Nanobody variants against an FHA domain-containing protein

The target is an FHA domain-containing protein from Coriobacteriales.

Target sequence: MTGEALGINGARCIVGRERAAADVVLRDPNVSRRHAQLTYTGSDWSIEDLNSTNGTLVNNRRISRCPLRDGDLLTFGLSTFEFRG

Starting nanobody, numbered sequentially along the chain: QVQLVESGGGLVQAGGSLRLSCAASGFTSSDYVMAWFRRAPGKEREFVAAIFWNAPLRFYTDSVKGRFTISRDHAKNTVSLQMNSLRPEDTAVYYCAAALGEGAHTREEAYDYWGQGTRVTVSA

Computed backbone of the complex, before any changes:
């Protein structure tokens, strides 16, 4: 599934606490203003932590950057989401 | 005028499946979060699941994880809730809700638009 199939304009999605700095806004004070970035790489998605205060977890493991698969659990601050591309 | 219309409710035996659908109309942008809430008899309305319209992220309340799947169809402007392995405690009126330009929330006060609800009854 591409970024276009998800209704997302462009191939990049920034997750954060504030609309001014992020495309996906999480109302969680443990989330940084710019926390993480999801990027569509032409065939798959990947996630990169943007030097967040509390880190980014994928399947309960702290990451700097890693590829994503459907069903992966992403944690930003205290908020956990299921990824599906 | 934003409108949300749920469908797909009904009576089903425990262990069965049901698929709810929420048709959305009247939005002028695609920057929103769609959610399902439910109200069981005698209880407060509670969060079930949410999906970002513009991101590949979904989240669920703990009691439905692994059994319910929220999904969206951009072409039809619908959000669906696939409910598998249903239990009698899933009996409730299910409501579709939307929050424009807002982040994901489990609190009903964060949602601006609501459907009328669709009844799901799970019999033993």
């Amino acid at each position: 599934m591409t970024g276009e199939a998800l209704g997302i304009n462009g191939a990049r999605c920034i997750v954060g606490r504030e609309r001014a700095a992020a495309d996906v806004v999480l109302r969680d004070p443990n989330v940084s203003r710019r926390h993480a970035q999801l990027t569509y790489t032409g065939s798959d998605w990947s996630i990169e932590d943007l030097n967040s205060t509390n880190g980014t977890l994928v399947n309960n493991r702290r990451i700097s950057r890693c590829p994503l698969r459907d069903g992966d659990l992403l944690t930003f601050g205290l908020s956990t989401f299921e990824f599906r591309g | 005028q934003v409108q949300l219309v749920e469908s797909g409710g009904g009576l089903v035996q425990a262990g069965g499946s049901l698929r709810l659908s929420c048709a959305a109309s009247g939005f002028t942008s695609s920057d929103y979060v769609m959610a399902w809430f439910r109200r069981a008899p005698g209880k407060e309305r509670e969060f079930v699941a949410a999906i970002f319209w513009n991101a590949p992220l979904r989240f669920y309340t703990d009691s439905v994880k692994g059994r319910f799947t929220i999904s969206r169809d951009h072409a039809k402007n619908t959000v669906s809730l696939q409910m598998n392995s249903l239990r009698p405690e899933d009996t409730a009126v299910y409501y579709c809700a939307a929050a424009l330009g807002e982040g994901a929330h489990t609190r009903e006060e964060a949602y601006d638009y609501w459907g009328q609800g669709t009844r799901v009854t799970v019999s033993a």

All structures and binding outcomes here are computed, and none is measured.

Swapping in W53E, R58Q and G101W pushes predicted binding far below that of the starting design. Beforehand, binder R58 in CDR2 pairs its backbone with target E82 and lies against target R84, G101 in CDR3 hydrogen-bonds through its backbone to target R19, and W53 has no steady contact. The variant cannot be placed reliably, so no single swap can be blamed. The start remains the running best.

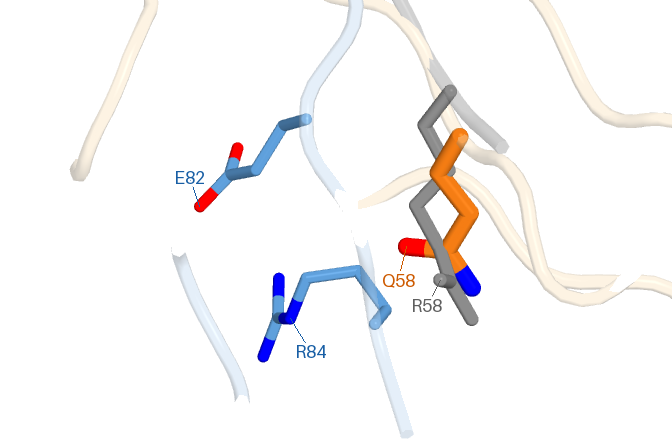
R58Q beside target E82 and R84, with the old side chain gray, the new one orange and target residues blue. Only one of the repeated predictions is pictured each time, with dashes for its possible hydrogen bonds; the description keeps to bonds found in a majority of the models.

The variant with D31N, F52L and A104L is classed as strongly affinity-reducing in the prediction. In the running best, binder D31 in CDR1 forms a salt bridge with target R19, F52 rests on target V24, and A104 meets target F81 and the V25 backbone. No dependable bound structure emerges to show which change matters.

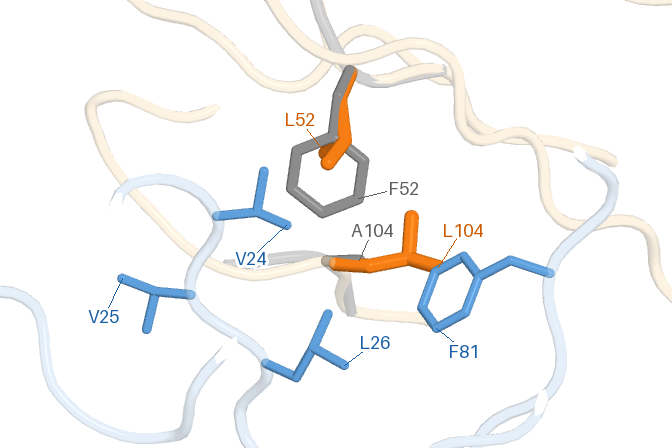
A104L and F52L near target V24, V25, L26 and F81, with the variant laid onto the earlier pose.

With F52Y and F59W, the modelled association seems to deteriorate sharply. The original CDR2 phenylalanines sit against target V24 and F81, respectively. An added hydroxyl or a larger ring may fit these nonpolar surfaces poorly, although the variant's placement is too uncertain to confirm this.

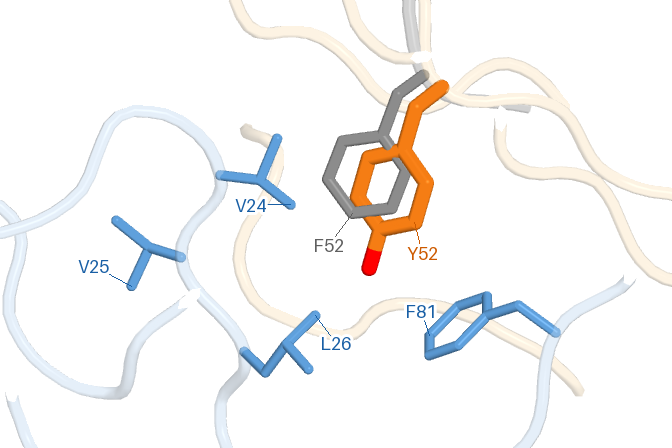
F52Y near target V24, V25, L26 and F81.

For the variant with W53I and N54V, predicted affinity is greatly decreased relative to the running best. Neither original CDR2 residue touches the target steadily, and the variant has no reliable pose, so the contacts do not explain the loss.

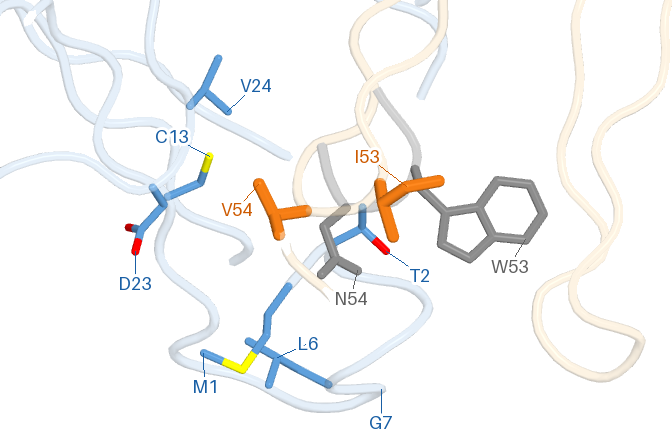
N54V and W53I near target M1, L6, C13, D23 and V24.

D31R alone pushes predicted binding upward. Binder position 31 trades its salt bridge with target R19 for a hydrogen bond to the backbone of target A22, plausibly thanks to arginine's longer reach. Binder E102 takes up a salt bridge with target R19, while binder A104 loses its backbone bond to target V25. This variant becomes the running best.

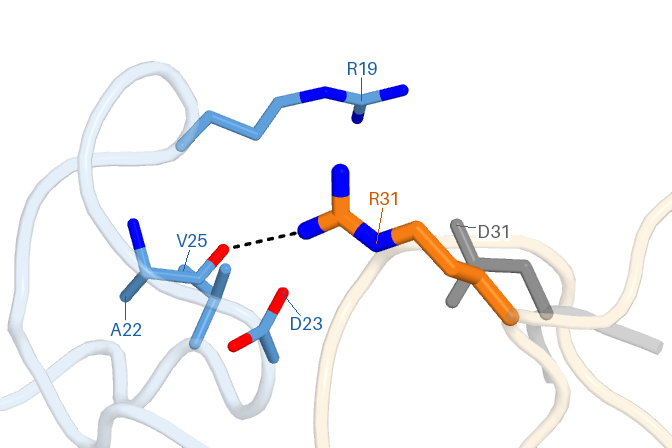
D31R near target R19, A22, D23 and V25.

The CDR3 pair E102F and A104S is predicted to be affinity-enhancing. Binder E102 had salt bridges with target R19 and R27. In a shifted pose, F102 lies against target L26 and F81 and pairs its backbone with target V25 and R27. Binder S104 loses alanine's faint contacts, while F52 gains contact with target L26 and R31 bonds to the target's R19 backbone. Covering nonpolar surface may be worth more here than the charge pairs, though neither swap is tested alone. Both are carried forward.

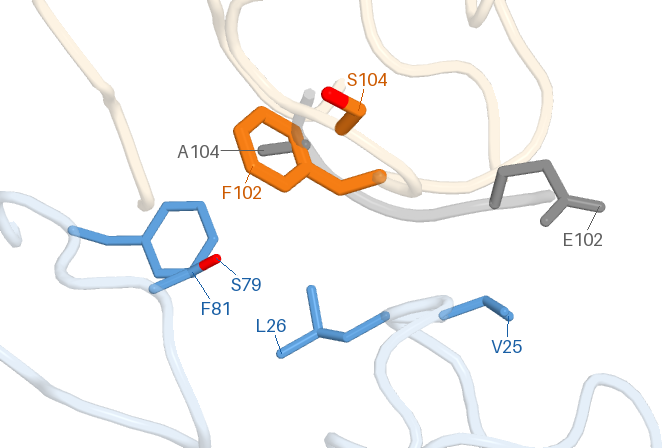
E102F and A104S near target V25, L26, S79 and F81, with the old binder laid onto the new pose.

With F52S, the computed association appears to weaken greatly. Binder F52 spans target V24, L26 and F81, whereas serine only grazes V24, and binder F102 loses its backbone bond to target R27. A small polar side chain probably leaves this hydrophobic patch uncovered.

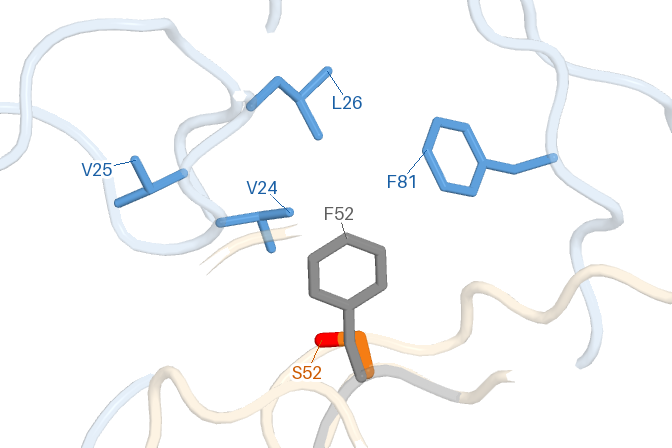
F52S near target V24, V25, L26 and F81.

The variant carrying R31Y, A55F and F102Y has far lower predicted affinity than the running best. Before the swaps, binder R31 bonds to the target's R19 backbone, A55 skims target C13 and V24, and F102 covers target L26 and F81. Crowding at 55 or a buried hydroxyl at 102 could be costly, but there is no trustworthy pose to check.

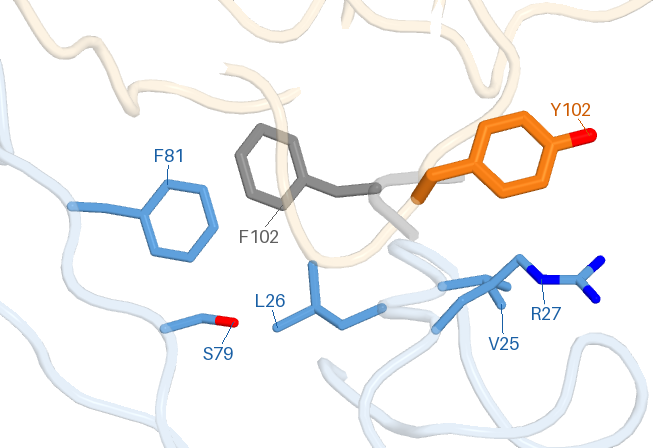
F102Y near target V25, L26, R27, S79 and F81.

Together, N54V, P56W and G103Q drive predicted binding steeply downward. Binder P56 had nestled against target L38, W45 and F83, while binder N54 and G103 made only glancing contacts. Tryptophan may be too large for the proline's site, although the swaps are not separated and the variant's position is unresolved.

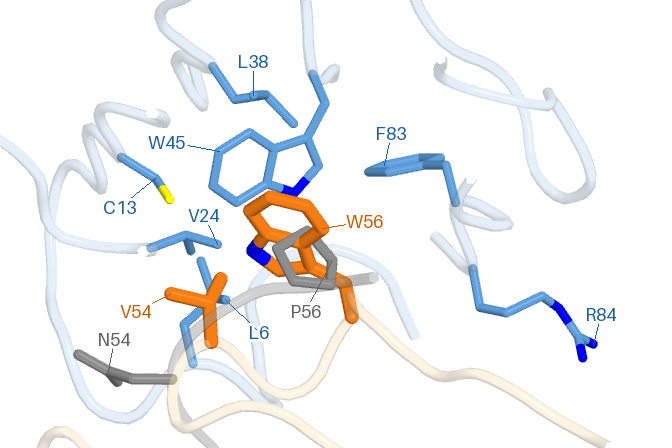
P56W and N54V near target C13, V24, L38, W45, F83 and R84.

The combination of R31Y and R58D is modelled as strongly affinity-reducing. These binder arginines had hydrogen-bonded to the target backbone at R19 and R84, respectively. Tyrosine has a different geometry, and aspartate's side chain cannot donate such a bond, which may explain why no convincing complex is found.

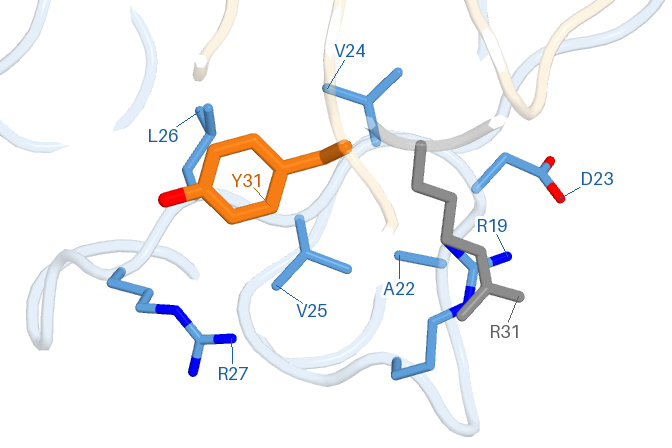
R31Y near target R19, A22, D23 and V24 through R27.

With R31D and N54T, the predicted association seems to deteriorate severely. Binder D31 loses arginine's bond to the target's R19 backbone and does not recover the starting salt bridge. Binder T54, like asparagine, only brushes the target's N-terminal region. Binder F52 also leaves target L26, and R58 loses its bond to the target's R84 backbone.

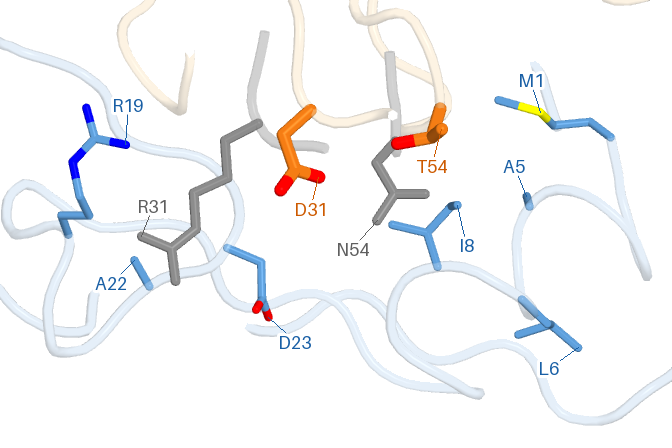
N54T and R31D near target M1, A5, I8, R19, A22 and D23.

For F52V, N54I and F102M together, computed affinity falls far below the running best. In a shifted pose, binder V52 retains only target V24, and M102 loses phenylalanine's backbone bonds and its contact with target L26 and F81. Binder I54 gains contact with target C13 and D23, apparently too little to offset the missing rings.

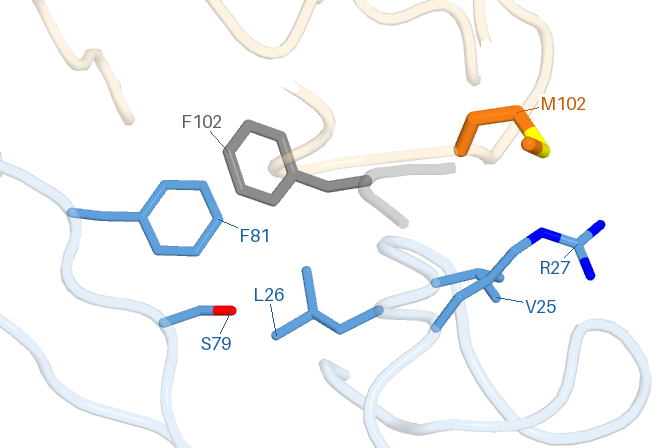
F102M near target V25, L26, R27, S79 and F81.

Together, N54V, G101E and G103Q move predicted binding upward. All three binder positions previously made only marginal contact. Now V54 sits against target C13 and D23, E101 lies on target V25 and forms a salt bridge with target R27, and Q103 also leans on R27. Binder P56 leaves target L38 and gains packing with target R84 and G85. The credit cannot be divided, but the result suggests that P56W drove the earlier loss when it accompanied N54V and G103Q. All three swaps join the running best.

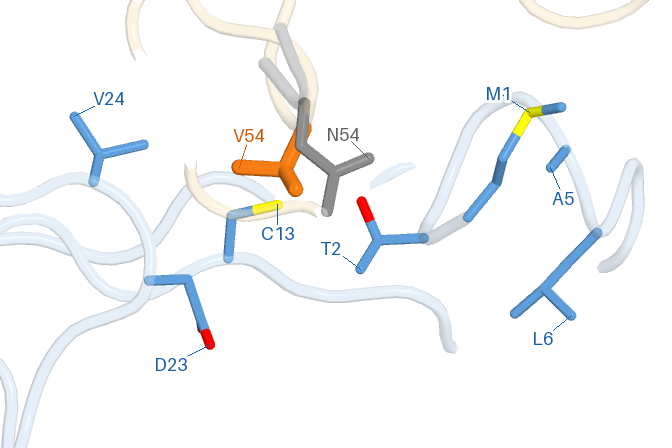
N54V near target M1, L6, C13, D23 and V24.

The variant with R31D, F102E and T106R is predicted to be strongly affinity-reducing. Binder D31 loses arginine's salt bridge with target D23 and its bond to the target's R19 backbone. Binder E102 gives up the ring's packing and the backbone pairing, and position 106 stays out of steady contact. The pose shifts, perhaps because carboxylates suit neither the acidic D23 nor the target's nonpolar patch.

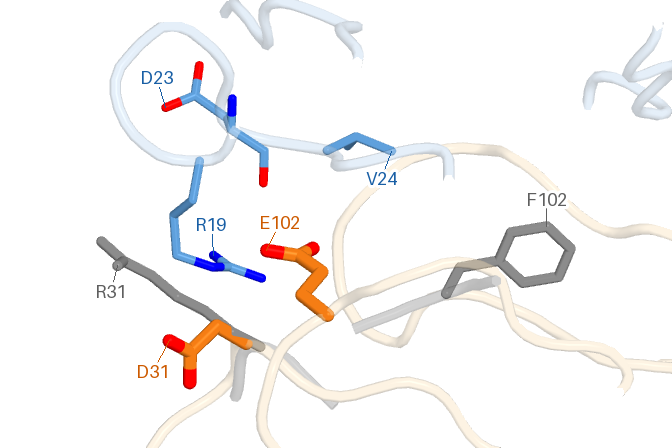
F102E and R31D near target R19, D23 and V24, with the old binder laid onto the new pose.

With R31P, the modelled association seems to weaken sharply. Proline keeps none of arginine's contacts with target R19 and D23. As the binder shifts, its F52 leaves target L26 and its V54 leaves target C13 and D23. Arginine may thus help seat neighbouring CDR2, though proline could also distort CDR1.

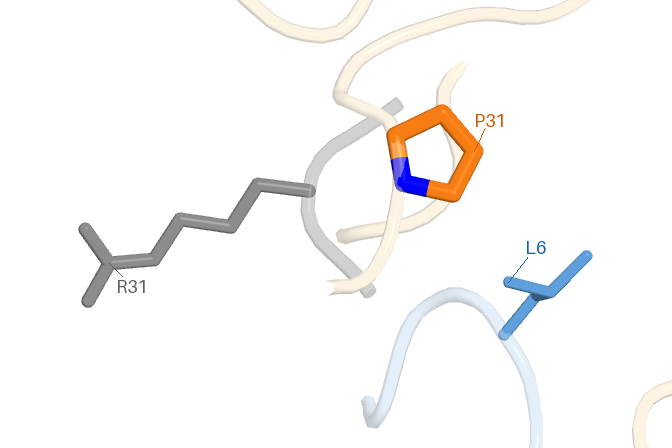
R31P with target L6, with the old binder laid onto the new pose.

For variant P56H, expected affinity is much lower than that of the running best. Histidine keeps the backbone pairing with target R84 but loses proline's contacts with target W45, F83 and G85, and binder V54 parts from target C13 and D23. As with tryptophan, a larger ring seems a poor substitute for compact, rigid proline.

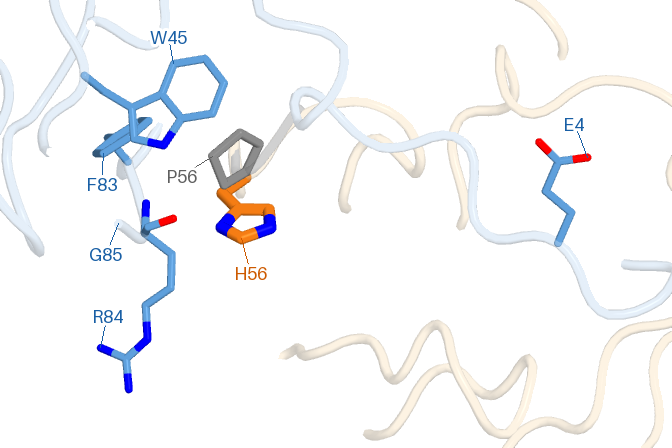
P56H near target E4, W45, F83, R84 and G85.

F52A sends predicted binding far downward. Alanine scarcely reaches target V24 and misses L26 and F81, while binder L57 loses target F83. Binder F102 picks up target V24 without making good the loss. Since alanine fares badly as serine does, the missing ring is a likelier cause than polarity.

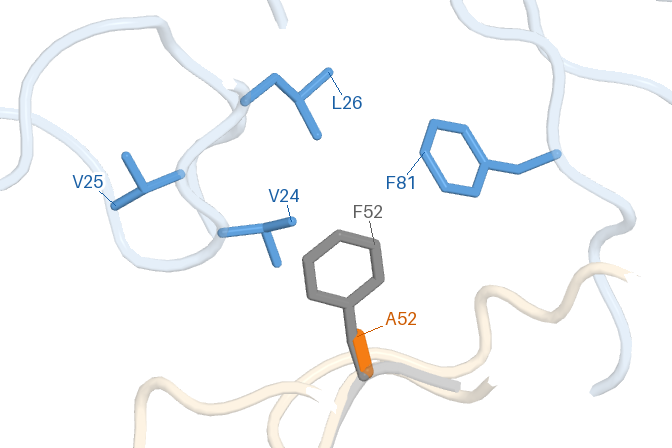
F52A near target V24, V25, L26 and F81.

The set R31D, F52I and F102E is classed by the prediction as strongly affinity-reducing. It removes the binder arginine that pairs with target D23 and both rings that cover target L26 and F81. The variant has no dependable placement, but the outcome agrees with earlier losses at these positions.

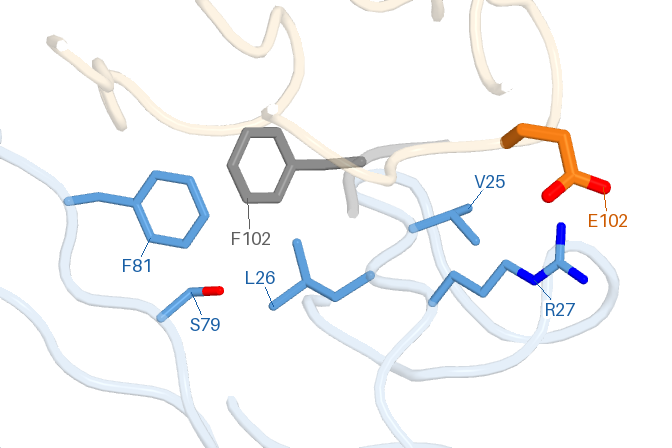
F102E near target V25, L26, R27, S79 and F81, with the variant laid onto the earlier pose.

The best design overall carries D31R, N54V, G101E, E102F, G103Q and A104S. It is predicted to bind far better than the start, and its interface is modelled with confidence.

Final sequence: QVQLVESGGGLVQAGGSLRLSCAASGFTSSRYVMAWFRRAPGKEREFVAAIFWVAPLRFYTDSVKGRFTISRDHAKNTVSLQMNSLRPEDTAVYYCAAALEFQSHTREEAYDYWGQGTRVTVSA

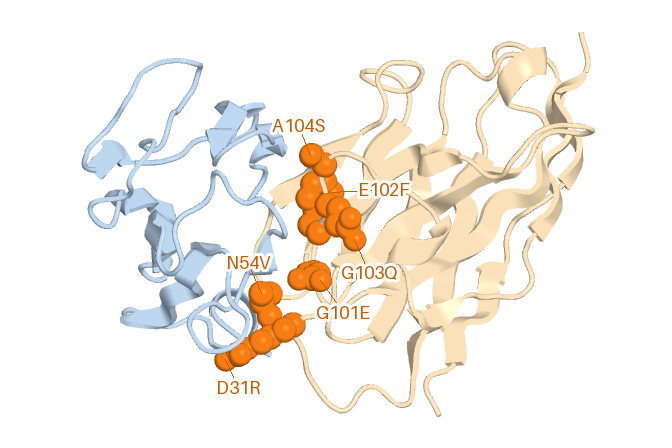
The final complex, with the target pale blue, the binder pale orange and side chains that differ from the start as orange spheres.

The predictions favor a binder that covers the target's hydrophobic patch at V24, L26 and F81 with phenylalanines at 52 and 102, the latter also pairing its backbone with target V25 and R27. They favor proline at 56 against target W45 and F83, and arginine at 31 to reach target D23 and the R19 backbone. Single swaps support binder R31, F52 and P56. Support comes only from combinations for F102, for V54 against target C13 and D23, and for acidic E101 and polar Q103 beside target R27. Binder L57, R58 and F59 complete the interface along target T80 to R84 through nonpolar packing and backbone bonds. The predictions disfavor shrinking the ring at 52, placing a bulky ring at 56 and replacing arginine at 31, along with combinations that remove F102, R58 or F59.